# A nanobody against a Theionarchaea methyltransferase domain protein

A tyrosine on a target loop lay where the nanobody's CDR1 and CDR3 came together. The target was a methyltransferase type 11 domain-containing protein from unclassified Theionarchaea, possibly just one domain of it. All structures and outcomes here were computed, and none was measured in a laboratory.

Target sequence: MTRPAVCNFLAYLEGIDITHLEKNVLECGVGGRYPPLALFYERGHKTYGIDIADDRIVLANAFSREHDMNLNIIRGDMRDIPFDNESFSFVYECDSMCHLTKKDTNVTIKEMTRVLKKGGYLSVGFFLLDNWPLDGEERNAGEFWIHYGGRDVVHSYFTDDEPEQYFADLEIVWKEKRTILYRDAIAQISQKDWIEWYDDTWTRYSREEWINLYNERLLRYRQSSLQYIAQKPI

Starting nanobody: QVQLQESGGGLVQAGGSLRLSCAASGSDLYYAIMGWYRQAPGKQREFVAISKEAIDFVAGSVKGRFTISRDNAKNTVYLQMNSLEPEDTAVYYCNVDHEGVSYWGQGTQVTVSA

Computed backbone of the complex, before any changes:
């Protein structure tokens, strides 16, 4: 199992001299059926993972047992990481901060930096405002709220340069923007179906604006994200 | 790689119900677009339903009769098909679009008899 961001992080690390760093790694938001942390384990790292969701931890531990891997997954909140300062050479998250407010994203990156060793490397990702459509109600700039499961859940989207404020105590060594067009998903949607979708969605567009967007759907329906890799100064 | 296993198709009388399942393996698909398309003999493949995160979209021709849902813990997307009509007869395909790669199931036949 692979994810592009985790593969990018591993490839970056394999391309530089890290022989002076202990091979240990923390994944924040590790829960789920196919933990990417296993890729680090296979490369000889001592692995650690945290997630706040018990059901997702159960799935990750089932994977660990099935594959005979000691991934060391525990319950933890990435906004208050239950490890000591400077414990890990490598700290990352993949698609786990997007349901945090921007304030809590800052808290999380400060915590990830705290547990990162001097000279160590961090990898984090962000979804961008040029995602389309941006679903939900925007209550603060770039923070969109959707109600489901009996509660409101935030989806945080950033401008292309906005996340750089989070790296003041770090040196950015890699930045990548990735845009995925979902053409197969929408190519066969008729204009009638498109118009009917407006009646059932949370959208920031008026009905007339929505109807007019149909002609641009193949170029607009997309997911955009950033990945940063950063180093903590010695 | 993502692998897809479809199930739940078959023969049913008009007015009946079926539930299609598409189980995915090889990756967590929480942020993937997952959906259903169908192809009747001699026709182009057409959109039936998609699910993206918390947002579901269902084609107008089946709206009110078909419901898409997903179970992220099982990496599975479902299509509940009620009030089936002979015009719904087709091969139904599961689609997953994950990280810029589109995966298709082999299809499951749904046949609705008058």
């Amino acid at each position: 199992m692979t994810r592009p961001a985790v593969c990018n992080f591993l490839a970056y690390l394999e391309g530089i001299d890290i022989t002076h760093l202990e091979k240990n790694v923390l994944e924040c938001g590790v829960g789920g059926r196919y933990p990417p942390l296993a890729l680090f384990y296979e490369r000889g790292h001592k692995t650690y993972g945290i997630d706040i969701a018990d059901d997702r931890i159960v799935l990750a531990n089932a994977f660990s047992r099935e594959h005979d891997m000691n991934l060391n997954i525990i319950r933890g909140d990435m906004r208050d990481i239950p490890f000591d300062n400077e414990s890990f050479s490598f700290v990352y998250e993949c698609d786990s901060m997007c349901h945090l407010t921007k304030k809590d994203t800052n808290v999380t990156i400060k915590e990830m930096t705290r547990v990162l060793k001097k000279g160590g490397y961090l990898s984090v990702g962000f979804f961008l405002l040029d995602n389309w459509p941006l679903d939900g109600e925007e209550r603060n700039a770039g923070e969109f709220w959707i109600h489901y499961g009996g509660r409101d859940v935030v989806h945080s989207y950033f401008t292309d340069d906005e996340p750089e404020q989070y790296f003041a105590d770090l040196e950015i060594v890699w930045k990548e923007k990735r845009t995925i067009l979902y053409r197969d998903a929408i190519a066969q949607i008729s204009q009638k179906d498109w118009i009917e979708w407006y009646d059932d969605t949370w959208t920031r567009y008026s009905r007339e604006e929505w109807i007019n967007l149909y002609n641009e759907r193949l170029l607009r329906y997309r997911q955009s994200s950033l990945q940063y890799i950063a180093q903590k100064p010695i | 790689q993502v692998q897809l296993q479809e199930s739940g198709g078959g023969l049913v009388q008009a007015g009946g119900s079926l539930r299609l399942s598409c189980a995915a393996s090889g990756s967590d698909l929480y942020y993937a677009i997952m959906g259903w398309y169908r192809q009747a003999p001699g026709k182009q493949r057409e959109f039936v339903a998609i699910s993206k995160e918390a947002i579901d979209f269902v084609a107008g021709s089946v709206k009110g009769r078909f419901t898409i849902s997903r179970d992220n813990a099982k990496n599975t997307v479902y299509l509940q098909m009620n009030s089936l009509e002979p015009e719904d007869t087709a091969v139904y395909y599961c689609n997953v679009d994950h990280e810029g790669v589109s995966y298709w199931g082999q299809g499951t036949q749904v046949t609705v008899s008058a």

Numbering runs sequentially along each chain, not by an antibody scheme. That tyrosine, Tyr182, met the binder's Ile33 and Asp97. CDR1 also reached the target's Asp95, Cys98 and His99, while CDR2 stretched from its Tyr148 strand to its Trp197 helix. A script chose the edits, and each candidate was built on and compared with the best design so far.

## The loops near the target's Asp95

Y31F removed the hydroxyl from a CDR1 tyrosine that packed against the target's Asp95 and Cys98 and hydrogen-bonded to the Asp95 backbone. The candidate was superior by the score, and the edit was kept. Phe31 retained the packing and added the target's Phe127, suggesting that the ring mattered more here than the hydrogen bond.

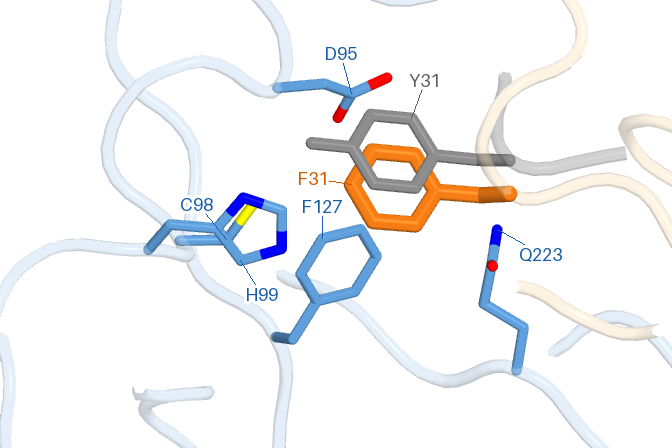
Y31F near the target's Asp95, Cys98 and Phe127, with the old side chain gray, the new one orange and target residues blue. Here and below, any dashes link polar atoms that lie close in one sampled model; some don't hold up in repeat predictions, and the text doesn't count them.

E99W replaced a CDR3 glutamate that touched the target's Pro4 and formed a salt bridge with Arg178, but also sat near the like-charged Asp95. The score was essentially level, so Glu99 stayed. The tryptophan lay against the target's Thr2 and Pro4. New packing and relief from repulsion may have offset the lost salt bridge.

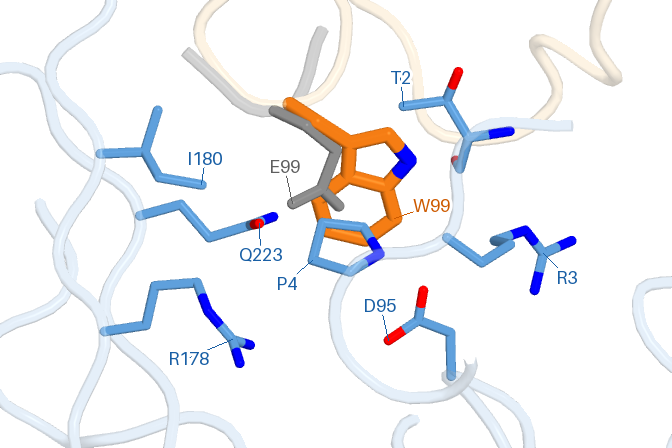
E99W among the target's Thr2, Pro4, Asp95 and Arg178.

F31S came with Y103F, changing the ring that met the target's Asp95, Cys98 and Phe127 and a CDR3 tyrosine with no lasting target contact. The pair was inferior by the score. Neither new residue held a contact. Losing the ring at 31 was the likelier cause, although the edits were not separated.

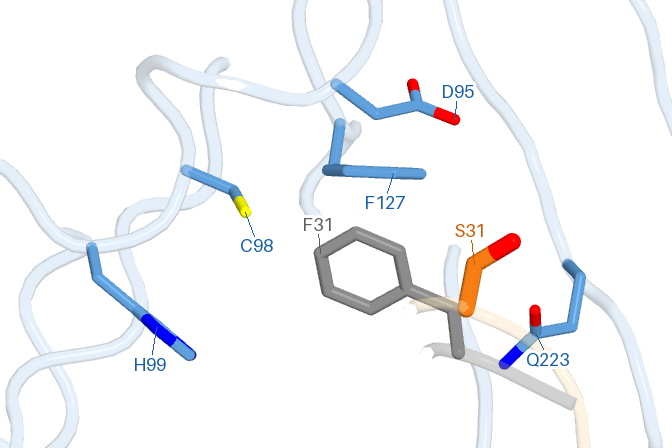
F31S beside the target's Asp95, Cys98 and Phe127.

## The target's Tyr182 and the helices nearby

I33R introduced a charge where CDR1's isoleucine rested on the target's Tyr182, Ala185 and Tyr221. By the score, this candidate was inferior. Arg33 still met both tyrosines but not Ala185, and the binder's Ser102 lost its hold on the target's Asp184. A compact hydrophobic side chain probably suited this patch better than a long, charged one.

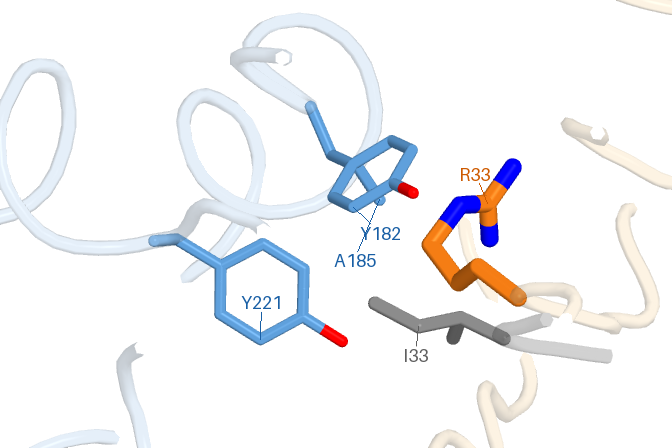
I33R against the target's Tyr182, Ala185 and Tyr221.

F57Y and S102N were tried together. In CDR2, Phe57 lay on the target's Ile189, Asp193 and Trp197; in CDR3, Ser102 hydrogen-bonded to its Asp184. The result was inferior by the score. Tyr57 bonded to the Asp193 backbone but left Ile189, and Asn102 touched Asp184 without the hydrogen bond. Either loss could have been responsible.

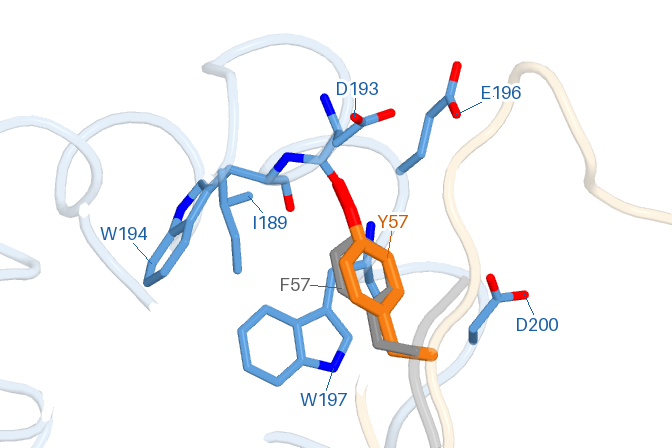
F57Y near the target's Ile189, Asp193 and Trp197.

D97P and E99S both altered CDR3. Asp97 had contacted the target's Tyr182 and Ala185, with a hydrogen bond to the latter's backbone, and Glu99 had paired with its Arg178. This candidate scored as greatly inferior. No reliable binding position emerged, so its contacts could not be read. Proline restricts the backbone and might have distorted the loop.

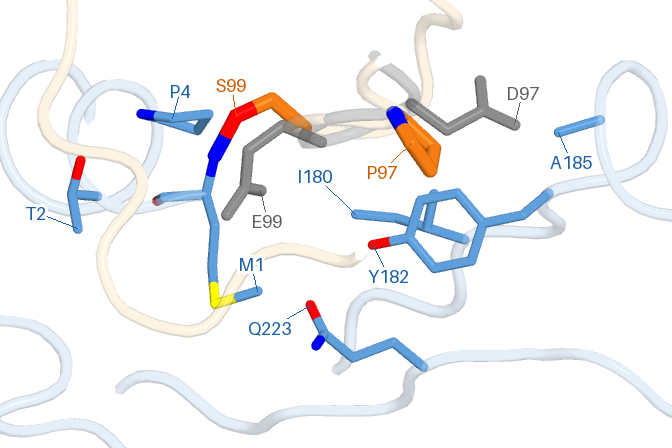
D97P and E99S with the target's Pro4, Ile180, Tyr182 and Ala185.

D28S, removing CDR1's salt bridge to the target's Arg3, was combined with I33R, at the isoleucine on its Tyr182, Ala185 and Tyr221. The score marked the pair as far inferior. The model could not place the nanobody with confidence. Since I33R alone had cost less, losing Asp28 may have compounded the damage.

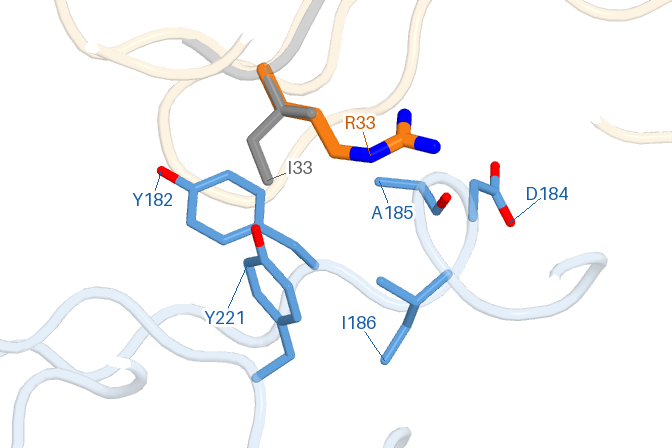
I33R, with the variant laid onto the earlier design's pose, near the target's Tyr182, Ala185 and Tyr221.

D28E lengthened the acid paired with the target's Arg3, while D97R reversed the charge beside its Tyr182 and Ala185. The score was about unchanged, and neither edit was kept. Glu28 switched to the target's Arg33. Arg97 kept the packing and formed a salt bridge with the target's Asp184, which lost its hydrogen bond to the binder's Ser102. These exchanges may simply have balanced.

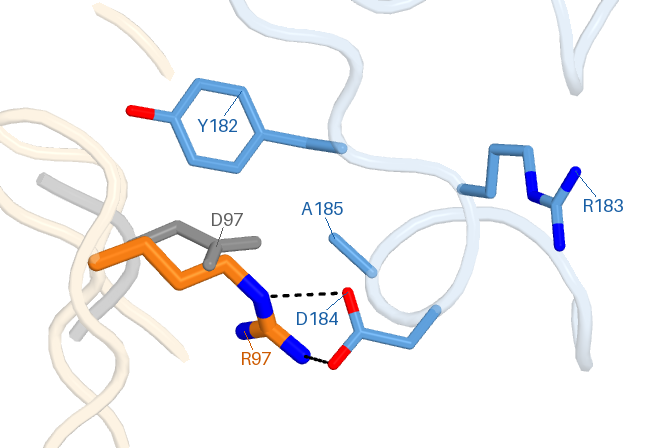
D97R beside the target's Tyr182, Asp184 and Ala185.

F31N and D97V changed the ring on the target's Asp95, Cys98 and Phe127 and the aspartate on its Tyr182 and Ala185. Together they proved inferior by the score. Asn31 hydrogen-bonded to Asp95 but gave up the packing, and Val97 touched only Tyr182. This fitted a preference for a ring at 31, though the valine may have shared the blame.

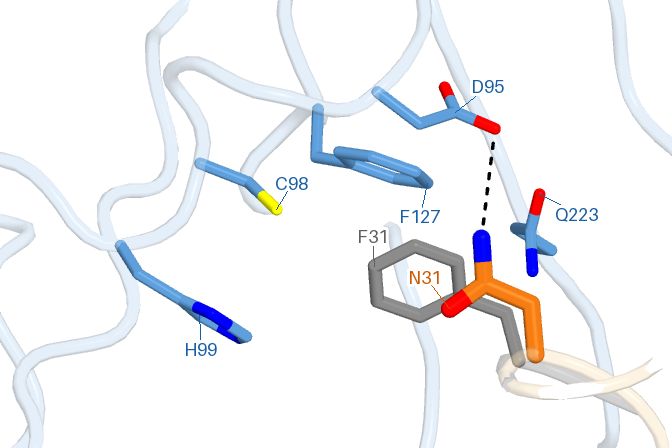
F31N near the target's Asp95, Cys98 and Phe127.

F57Y returned with S102F, again changing the binder's contacts with the target's Ile189, Asp193 and Trp197 and with its Asp184. On the score, the candidate was inferior by a wide margin. Its placement was too uncertain to interpret. Because the earlier F57Y pairing had suffered less, a bulky ring at 102, unable to replace serine's hydrogen bond, was a reasonable suspect.

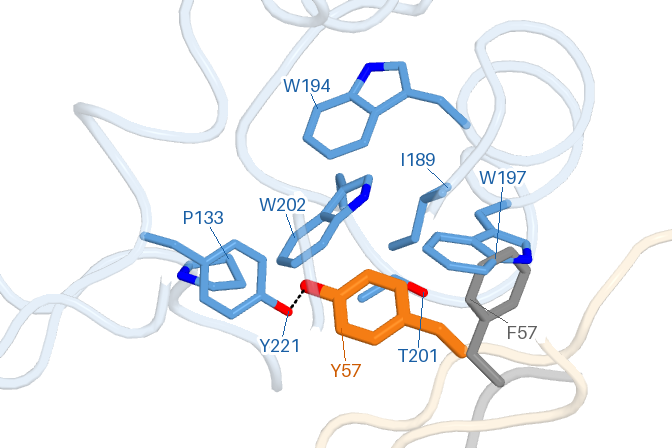
F57Y with the target's Ile189, Trp194 and Trp197.

D97Y alone exchanged the aspartate on the target's Tyr182 and Ala185 for an aromatic residue. It was far inferior by the score. Tyr97 packed on both and on Asp184, but the hydrogen bonds from binder positions 97 and 102 disappeared. Arginine had lost the same bonds without a net penalty in its pairing, so perhaps the rigid ring fitted less well and offered no compensating salt bridge.

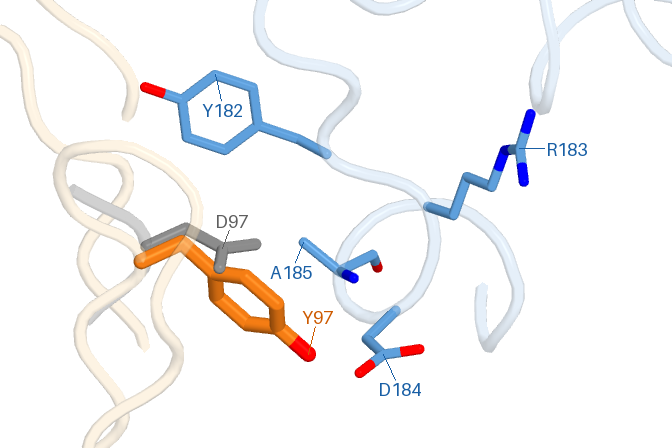
D97Y against the target's Tyr182, Asp184 and Ala185.

## CDR2 and the flanking loops

A54F and I55R changed neighbouring CDR2 residues, an alanine touching the target's Tyr148 and an isoleucine touching its Asp135. The candidate was superior by the score and became the best design so far. Phe54 spread across the target's His99, Ile146, Tyr148 and Val153, while Arg55 lay against its Trp202. Covering that largely hydrophobic strand surface was a plausible benefit, but neither edit was tested alone.

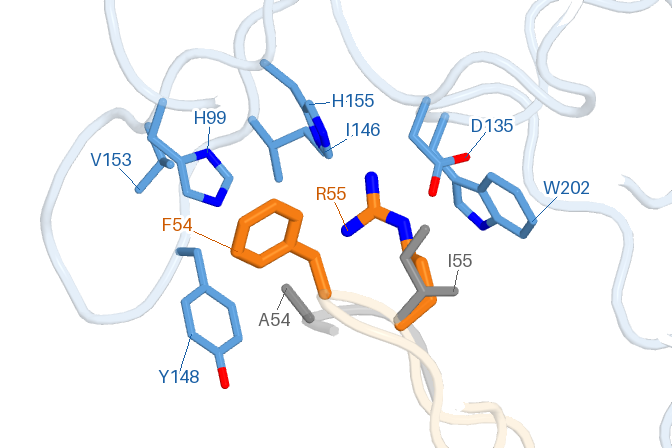
A54F and I55R among the target's Asp135, Ile146, Tyr148, Val153 and Trp202.

G26I was paired with K52L. CDR1's Gly26 only grazed the target's Met1 and Tyr34, and CDR2's Lys52 rested on its Tyr221. The combination scored as inferior. Ile26 merely brushed Tyr34. Leu52 added the target's Trp197, but the binder's Ile50 lost that same residue and its Phe47 lost the target's Ile189. The packing may have been redistributed rather than improved, and glycine's flexibility may also have been missed.

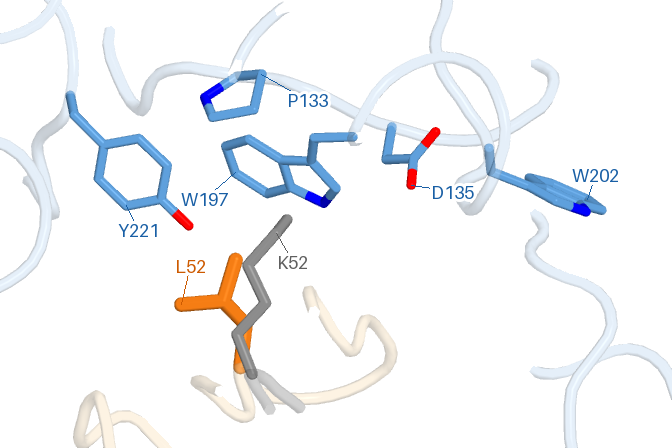
K52L near the target's Trp197 and Tyr221.

D97N neutralized the CDR3 aspartate, which at this stage packed on the target's Tyr182 and Ala185 and hydrogen-bonded to its Arg183 backbone. By the score it was superior, and it was carried forward. Asn97 kept the packing without that bond, and some contacts elsewhere lapsed, so the contacts did not explain the gain. Removing a negative charge near the target's Asp184 while preserving shape may have helped; tyrosine had removed the charge too, but with much more bulk.

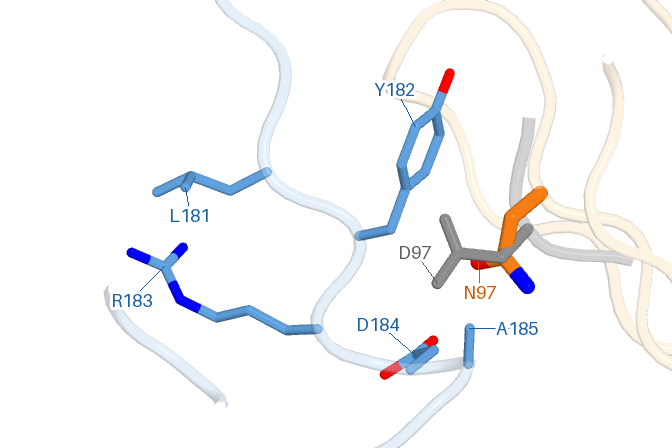
D97N beside the target's Tyr182, Arg183, Asp184 and Ala185.

D56Y in CDR2 and Y103L in CDR3 replaced residues that had no persistent target contact. The pair came out superior by the score, and both edits were retained. Tyr56 only skimmed the target's Tyr148 and Asp200, and Leu103 stayed clear of the target. Meanwhile CDR1 lost contacts with the target's Arg3, His99 and Phe127. The contacts offered no clear explanation, though shedding an acid near an acidic surface could have contributed.

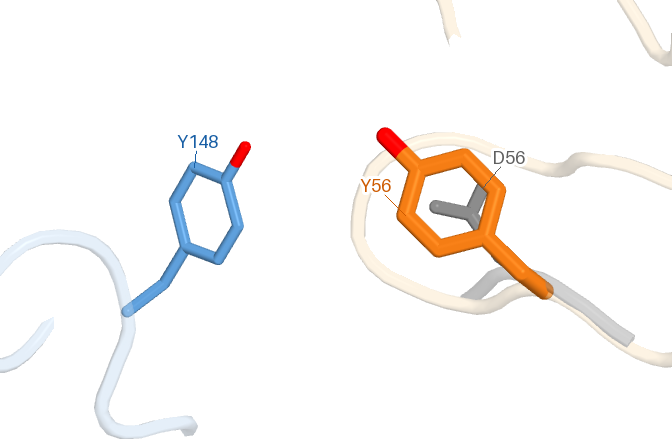
D56Y near the target's Tyr148.

## What the target wants from a binder

That candidate was the best overall, carrying Y31F, A54F, I55R, D56Y, D97N and Y103L. It was far superior to the start by the score, with a confidently predicted interface.

Final nanobody: QVQLQESGGGLVQAGGSLRLSCAASGSDLYFAIMGWYRQAPGKQREFVAISKEFRYFVAGSVKGRFTISRDNAKNTVYLQMNSLEPEDTAVYYCNVNHEGVSLWGQGTQVTVSA

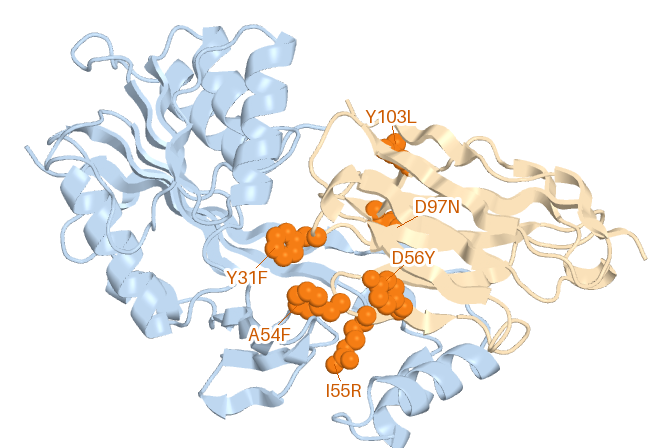
The final complex, with the target pale blue, the binder pale orange and side chains that differ from the start as orange spheres.

The predictions favored a hydrophobic core: phenylalanine at binder position 31 against the target's Asp95 and Cys98, compact isoleucine at 33 against Tyr182 and Tyr221, and phenylalanine at 57 on the Trp197 helix. Phenylalanine at 54, covering the target's Ile146, Tyr148 and Val153, was favored jointly with arginine at 55, which in the final model formed a salt bridge with its Asp135. Tyr56 and Leu103 were likewise supported only as a pair.

Around the target's Tyr182 and Asp184, the models favored small polar residues, asparagine at binder position 97 and serine at 102. The framework also took part, with the binder's Tyr37, Arg45 and Phe47 along the target's Ala185, Gln188 and Ile189, although those positions were never varied.

The clearest things to avoid, by these predictions, were arginine at binder position 33 and tyrosine at 97. Small polar residues at 31, tyrosine at 57, proline or valine at 97 and larger residues at 102 were also disfavored, but only in combination with other edits.